# Mutating an antibody Fv against a stress responsive alpha-beta barrel domain protein

The target was a stress responsive alpha-beta barrel domain protein from Verrucomicrobiota.

Target sequence: MLTHTVIFRTRRADKVALIREGLETLRNIEGVAFFHCGEPAPSPRPVVDDFFDCALVVAFEDDEAGLKRYSEHPIHVKFVEDYLKPAEGKLLVYDIKNFQK

Starting Fv, with heavy (HC) and light (LC) chains each numbered sequentially: VH: DVQLQESGPSLVKPSQTLSLTCSVTGDSIIIHILSWIRKFPGNRLEYMGYVDEDGDTYYNPSLKSRISITRDTSKNQYYLDLNSVTTEDTATYYCANQGGAYWGQGTLVTVSA VL: DIVLTQSPATLSVTPGNSVSLSCRASQSVGTKLHWYQQKSHESPRLLIKAANVLMSGIPSRFSGSGSGTDFTLSINSVETEDFGMYFCQQYYDLPYTFGGGTKLEIK

Predicted complex (target, then binder):
């Protein structure tokens, strides 16, 4: 299983709204094992970095093949062009696979 | 934990450039965005701008092209330059991290002829 | 710019009594509002993040509430160490802005 996690920092209210709208469109992409998007859950714990605007987590049973299929999906392509690029935000991306046995 | 400390001249003449350094010690990796904030006489606080971990900046439009914020990652230092100062730039200057949990002690800069 | 208006400007209180400090925003900031304490000759100290999240190490007598445009910082049973300035700050939109402050002083 591959888990794809993306953190968005744009720090402008209209750009946050734009990314939020775009993230909800990604929910319509089928063939994923899990999809969650949302906003920070603020924490008093210093180790928690909650200074971001939006995030998504998506997972694929077929690892890199699933990620490639997701990334090339027309909805995802439209997301990049119509929401991500105009928002001009920063991305932090973590991809996670199972531990090697 | 991380500590922030401002340093620089306490007196600057009008029309000169105000230059300050913020030195970071401790767990410097927790600093993703370094902000400069100033407090005027009379307790008014102004957010001046930031530099992020990629070196990209934001500057408050109130400061227009007078402000420059830079960093030297090898020294864990951040710099504020404010050009063409007037007496209205007299303030206590602070550096702070992105969430506002860590602030320097502040340094008073007086702009006087 | 989003204007934050704090009231009252000065609040005199006898230690042991409770107080509420107001911060009003010129437009909605959601819950993206911090509360700071600043004592004489010290740097600001973050008390409450995101309107209502009490920071680690801050006494439980402090609490925050509100969303949108109206925010309140409450101090139950004020102690002598609590006297000083209190500022709200929004981080909803750039430039981030601060309120004018409330001075909490001994009655």
């Amino acid at each position: 299983m591959l888990t794809h996690t993306v953190i968005f920092r744009t720090r402008r209210a209209d750009k946050v709204a734009l990314i939020r709208e775009g993230l909800e469109t990604l929910r319509n992409i089928e063939g994923v094992a899990f999809f969650h998007c949302g906003e920070p859950a603020p924490s008093p714990r210093p180790v928690v970095d909650d200074f971001f605007d939006c995030a998504l987590v998506v997972a694929f049973e077929d690892d890199e093949a699933g990620l490639k299929r997701y990334s090339e999906h027309p909805i995802h392509v439209k997301f990049v062009e119509d929401y991500l690029k105009p928002a001009e935000g920063k991305l932090l991306v973590y991809d996670i696979k199972n531990f090697q046995k | 934990d991380v500590q922030l400390q401002e340093s620089g001249p306490s007196l600057v003449k009008p029309s000169q450039t105000l230059s300050l350094t913020c030195s970071v010690t401790g767990d410097s990796i927790i600093i993703h965005i370094l902000s400069w904030i100033r407090k005027f006489p009379g307790n008014r606080l102004e957010y001046m701008g930031y530099v992020d971990e990629d070196g990209d900046t934001y500057y408050n439009p109130s400061l227009k092209s007078r402000i420059s914020i830079t960093r030297d990652t090898s020294k864990n230092q951040y710099y504020l330059d404010l050009n063409s100062v007037t007496t209205e730039d007299t303030a206590t200057y602070y550096c702070a991290n992105q969430g506002g949990a860590y602030w320097g002690q502040g340094t008073l800069v007086t702009v006087s002829a | 710019d989003i204007v934050l208006t704090q009231s009252p400007a000065t609040l005199s209180v006898t230690p042991g009594n409770s107080v509420s400090l107001s911060c009003r925003a010129s437009q909605s900031v959601g819950t993206k509002l911090h509360w700071y304490q600043q004592k004489s000759h010290e740097s600001p100290r973050l008390l409450i993040k995101a309107a209502n999240v009490l920071m680690s190490g801050i006494p439980s007598r402090f609490s925050g509430s509100g969303s949108g445009t109206d925010f309140t910082l409450s101090i139950n049973s004020v102690e002598t160490e609590d006297f000083g300035m209190y500022f709200c700050q929004q981080y909803y939109d750039l430039p981030y802005t601060f309120g004018g402050g409330t001075k909490l002083e001994i009655k």

Nothing was measured in a lab: both the structures and the effects of mutations were computed predictions.

## HC Ile33Tyr and Tyr58Asp

HC Ile33 rested against target Phe51, while HC Tyr58 had no lasting contact. With both mutations, binding was expected to stay level with the starting design, which remained the baseline.

Tyr33 kept Phe51 and hydrogen-bonded to target Arg9, and Asp58 formed salt bridges with target Arg11 and Arg12. Losses elsewhere, including the LC Ser56 hydrogen bond to target Pro44, may have cancelled these gains.

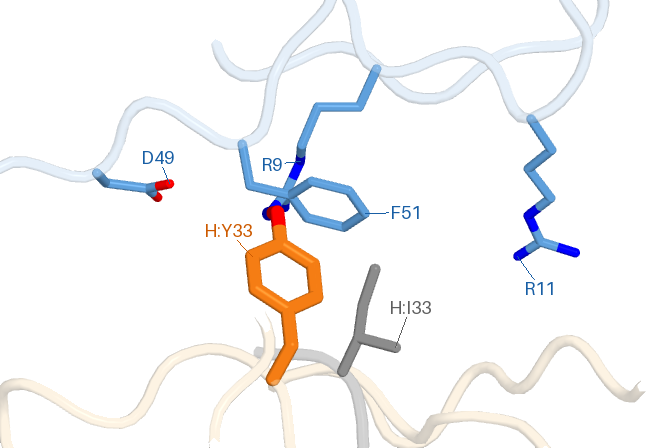
HC Ile33Tyr, with the old side chain in gray, the new one in orange, and target Arg9, Arg11, Asp49 and Phe51 in blue. These views use one predicted model apiece and draw its polar contacts as dashes; the text goes by what most predictions agree on, which may be fewer bonds.

## LC Leu54Val and Tyr91Asp

LC Leu54 only grazed target Pro44, as LC Tyr91 did target Phe51. Predicted affinity rose for this mutant, and it became the baseline.

Val54 remained peripheral, but Asp91 formed a salt bridge with target Arg11. Trading an underused ring for a complementary charge seemed the likelier cause, although neither mutation was tested alone.

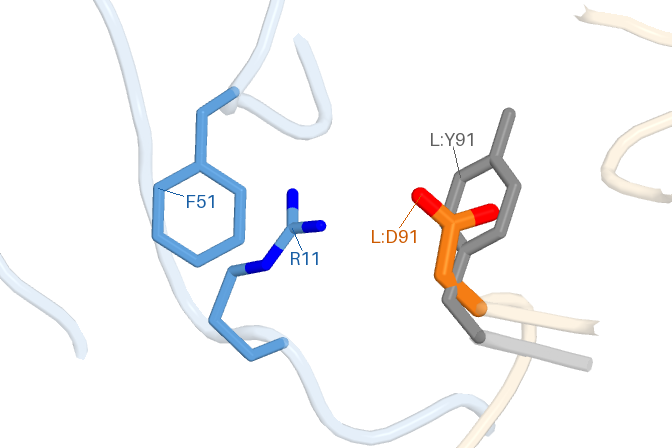
LC Tyr91Asp with target Arg11 and Phe51.

## HC Tyr50Arg

HC Tyr50, in CDR-H2, lightly brushed target Arg11. The mutant was predicted to lose affinity and was dropped.

Arg50 reached target Phe51 but put its positive charge beside Arg11, which lost its hydrogen bond to LC Tyr96. Repulsion between the arginines probably outweighed the added packing.

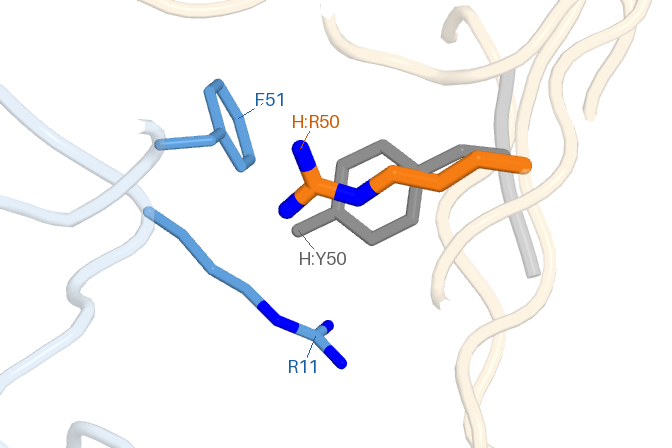
HC Tyr50Arg with target Arg11 and Phe51.

## HC Gln98Ala

HC Gln98, in CDR-H3, lay against target Phe51. The computed verdict on this mutation was strongly stabilizing for binding, and it was carried forward.

Ala98 still touched Phe51, so the contacts alone did not explain the gain. Perhaps a methyl group fitted beside the ring without the cost of burying a flexible, polar amide.

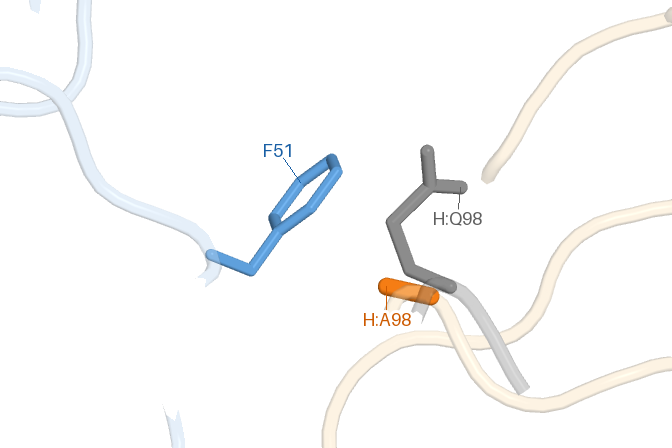
HC Gln98Ala beside target Phe51.

## HC Ile30Thr and Ala101Ser

HC Ile30 made no consistent contact, and HC Ala101 sat against target Pro46. With both replaced, binding was expected to match the baseline, so neither mutation was kept.

Thr30 still lacked a partner and Ser101 still met Pro46. LC Lys49 gained packing against target Asp50, without evident benefit.

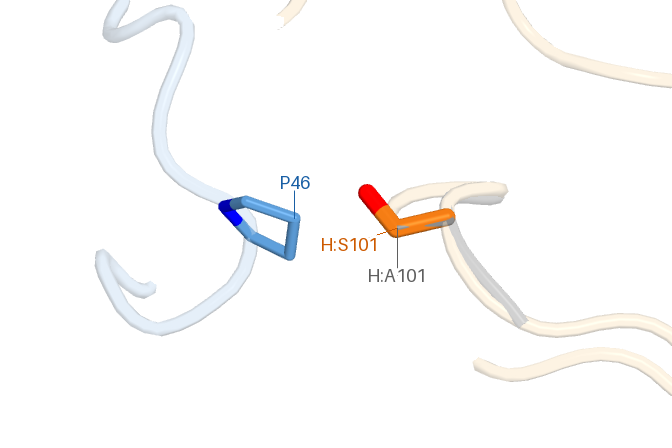
HC Ala101Ser beside target Pro46.

## HC Asp52Glu and LC Met55Leu

HC Asp52 formed a salt bridge with target Lys90, and LC Met55 lay across target Pro44 and Pro46. Modelled affinity fell sharply, and the baseline stood.

The longer Glu52 still touched Lys90 but paired with target Arg9 instead. Leu55 lost Pro46 and hardly reached Pro44, and the salt bridge from LC Asp91 to target Arg11 disappeared. Either the rearranged charges or the poorer proline packing could have been responsible.

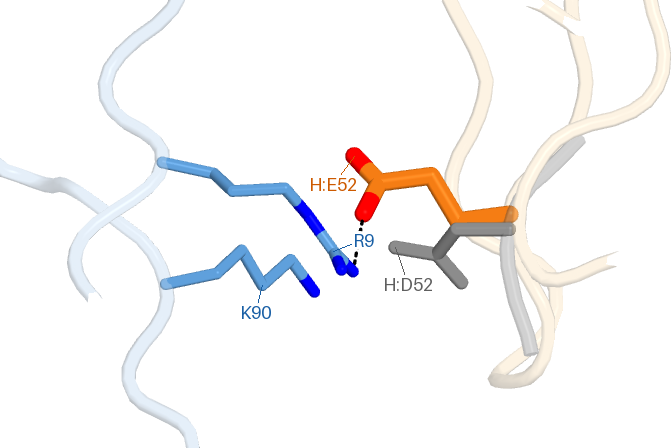
HC Asp52Glu with target Arg9 and Lys90.

## HC Ile33Leu

In this baseline, HC Ile33 of CDR-H1 contacted both target Arg9 and Phe51. The mutant was predicted to lose a great deal of affinity and was discarded.

Leu33 held only Phe51. Packing also vanished between HC Tyr50 and target Phe51, HC Ala101 and target Pro46, and LC Leu94 and target Arg11. Leucine matches isoleucine in size but branches farther from the backbone, so shape apparently mattered beyond hydrophobicity.

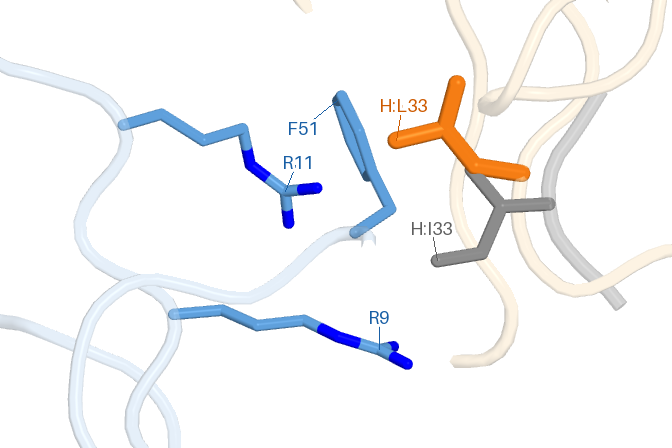
HC Ile33Leu with target Arg9, Arg11 and Phe51.

## HC Ala101Ser

HC Ala101, the CDR-H3 neighbour of target Pro46, was next mutated alone. The predicted verdict was neutral for binding, and alanine stayed.

Ser101 preserved the proline contact, suggesting room for a hydroxyl but no particular use for one.

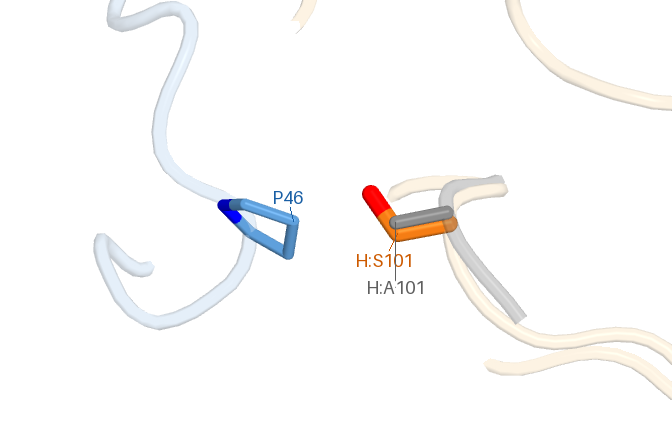
HC Ala101Ser with target Pro46.

## HC Ile30Thr

HC Ile30 sat in CDR-H1 without a regular partner on the target. With threonine there, binding was expected to hold level, and the baseline was unchanged.

Thr30 found no partner either, which probably made its added polarity irrelevant to the interface.

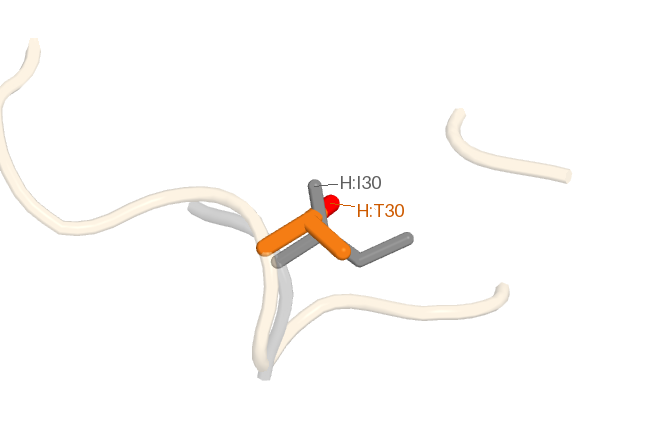
HC Ile30Thr, with no target residue near enough to draw.

## HC Ala101Val and LC Val53Ile

HC Ala101 touched target Pro46, while LC Val53 lay along Pro42, Ser43 and Pro44 of the same target loop. Predicted affinity stayed about level, and neither mutation was retained.

Val101 kept Pro46, but Ile53 lost Pro42, and HC Tyr102 came away from target Pro46. The extra bulk seemed to reshuffle the packing without improving it.

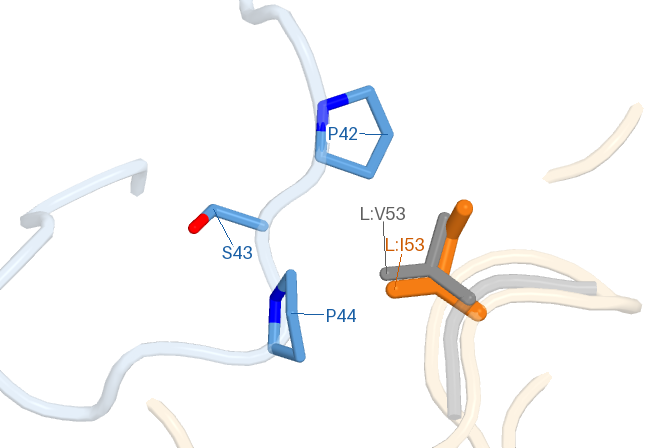
LC Val53Ile with target Pro42, Ser43 and Pro44.

## HC Tyr50Arg and Glu53Asp

By now HC Tyr50 leaned on target Phe51, and HC Glu53 formed a salt bridge with target Arg9. This mutant was predicted to bind far more weakly and was rejected.

Arg50 scarcely met Phe51, and HC Asp53 made no stable contact, plausibly because it was too short to reach Arg9. Tyr50Arg had already hurt an earlier baseline, so both mutations may have contributed.

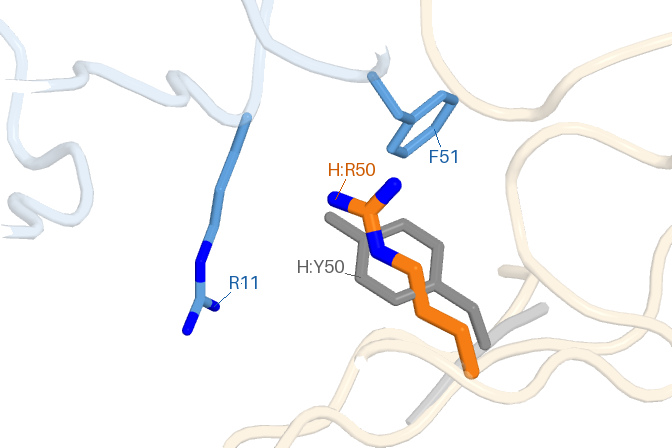
HC Tyr50Arg near target Arg11 and Phe51.

## HC Ile30Thr and LC Tyr96Phe

HC Ile30 had no steady partner, whereas LC Tyr96, in CDR-L3, hydrogen-bonded to target Arg11 and touched target Phe51. The pair was computed to be stabilizing for binding, and both mutations entered the baseline.

Phe96 gave up the hydrogen bond and packed against both residues, while Arg11 gained backbone hydrogen bonds involving LC Asp91 and Leu94. Thr30 still made no contact and had been neutral alone, pointing to Phe96. Removing the hydroxyl may have let Arg11 settle more snugly against the loop.

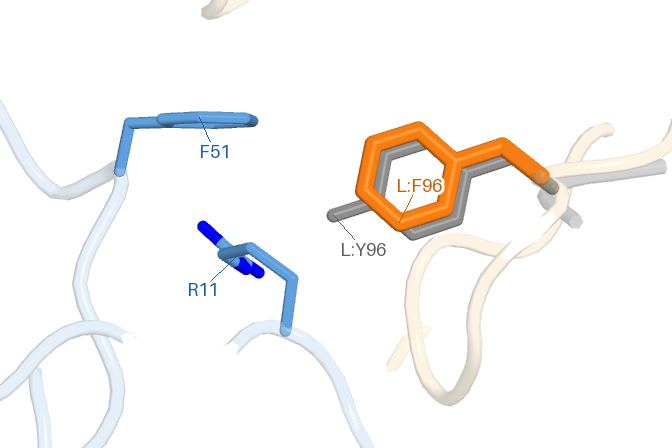
LC Tyr96Phe with target Arg11 and Phe51.

## LC Asp91Tyr and Phe96Tyr

LC Asp91 held target Arg11 through a salt bridge and a backbone hydrogen bond, and LC Phe96 contacted target Arg11 and Phe51. With both starting tyrosines restored, binding was expected to decrease steeply, so the baseline stood.

Tyr96 regained its hydrogen bond to Arg11, but Tyr91 only skimmed Arg11 and Phe51. The arginine apparently preferred a carboxylate and a plain ring to a pair of tyrosines.

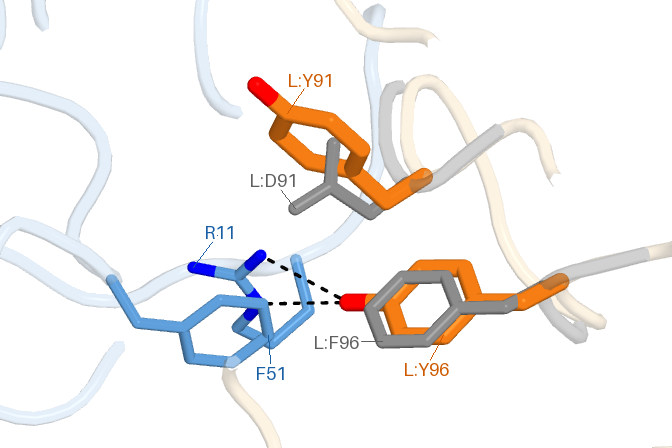
LC Asp91Tyr and Phe96Tyr with target Arg11 and Phe51.

## LC Asp93Leu

LC Asp93 touched Ala13, in a target helix, and hydrogen-bonded to its backbone. Predicted affinity dropped far below the baseline, and aspartate was kept.

Leu93 made only glancing contact with target Arg11, Arg12 and Ala13, and LC Leu94 lost its backbone hydrogen bond to Arg11. A leucine side chain cannot accept a hydrogen bond, so the mutation probably removed an anchor for this stretch of CDR-L3.

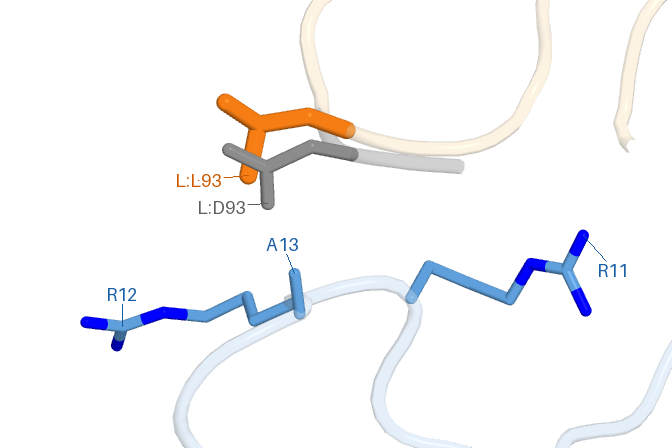
LC Asp93Leu with target Arg11, Arg12 and Ala13.

## LC Val54Ile

LC Val54, in CDR-L2, hardly reached target Pro44. The mutant was predicted to keep roughly the baseline's affinity and was not adopted.

Ile54 was just as marginal, so its extra carbon probably had little to act on.

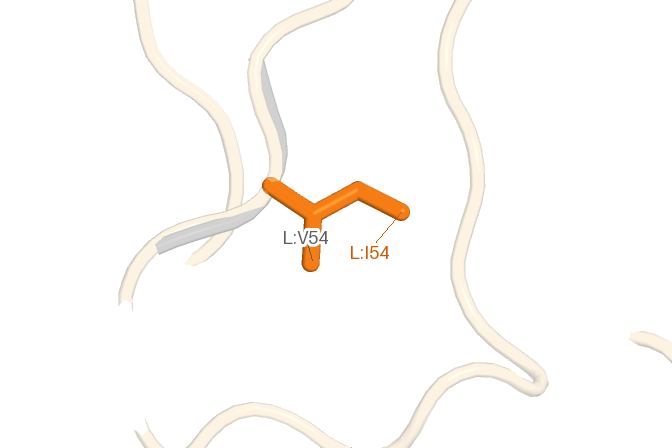
LC Val54Ile, with no target residue close enough to show.

## HC Glu53Tyr and Tyr102Trp

HC Glu53 paired with target Arg9 and touched target Leu92, while HC Tyr102 rested on target Pro46. The modelled verdict was destabilizing for binding, and both mutations were dropped.

Tyr53 kept Leu92 but exchanged the salt bridge for a hydrogen bond to target Asp49, and HC Asp52 lost its bridge to target Lys90. Trp102 retained Pro46, making the lost charge pairs the likelier cause, though the mutations were not separated.

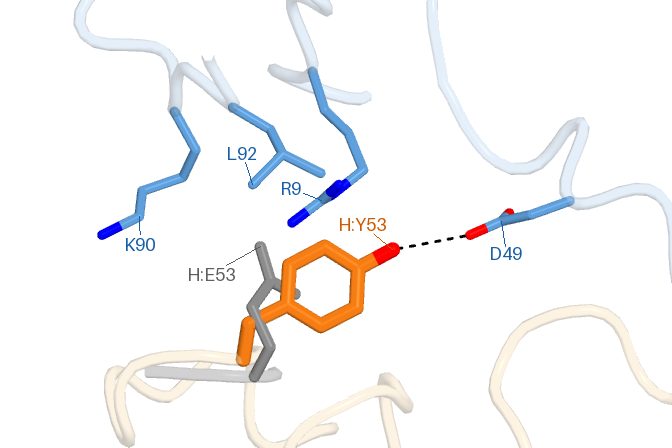
HC Glu53Tyr with target Arg9, Asp49, Lys90 and Leu92.

## The final design and what the predictions favored

The best design carried HC Ile30Thr and Gln98Ala with LC Leu54Val, Tyr91Asp and Tyr96Phe. It was predicted to bind far better than the start, with a confidently modelled interface.

Final sequence: VH: DVQLQESGPSLVKPSQTLSLTCSVTGDSITIHILSWIRKFPGNRLEYMGYVDEDGDTYYNPSLKSRISITRDTSKNQYYLDLNSVTTEDTATYYCANAGGAYWGQGTLVTVSA VL: DIVLTQSPATLSVTPGNSVSLSCRASQSVGTKLHWYQQKSHESPRLLIKAANVVMSGIPSRFSGSGSGTDFTLSINSVETEDFGMYFCQQDYDLPFTFGGGTKLEIK

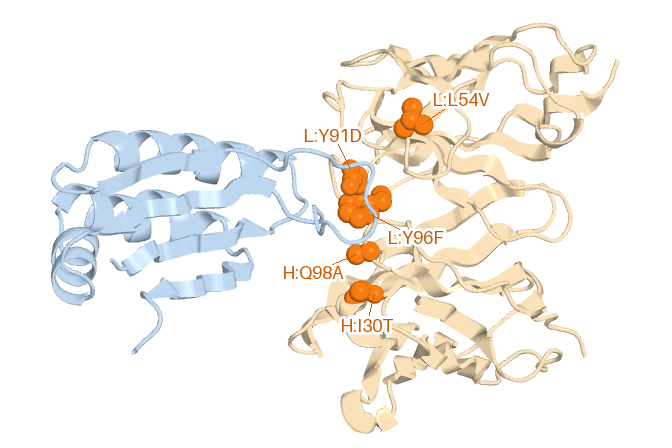
The final complex, with the target in pale blue, the binder in pale orange and side chains that differ from the start as orange spheres.

The predictions favored acidic side chains facing the target's basic residues: HC Asp52, Glu53, Asp54 and Asp56 at target Arg9 and Lys90, and LC Asp91 at target Arg11. Length seemed to count too, since both mutants that interchanged aspartate and glutamate fared much worse, although each carried another mutation.

Around target Phe51, they favored a small HC Ala98, a beta-branched HC Ile33 and the rings of HC Tyr50 and LC Phe96. Target Ala13 called for a hydrogen-bond acceptor, supplied by LC Asp93. The target's proline-rich loop was covered by the largely nonpolar LC Val53 and Met55 and HC Ala101 and Tyr102, and added bulk there brought no predicted gain.

The changes to avoid were arginine at HC 50 near target Arg11, leucine at HC 33 or LC 93, and probably any loss of the acids at HC 53 and LC 91. Modest substitutions at HC 30, HC 101 and LC 54 made little predicted difference when tested alone.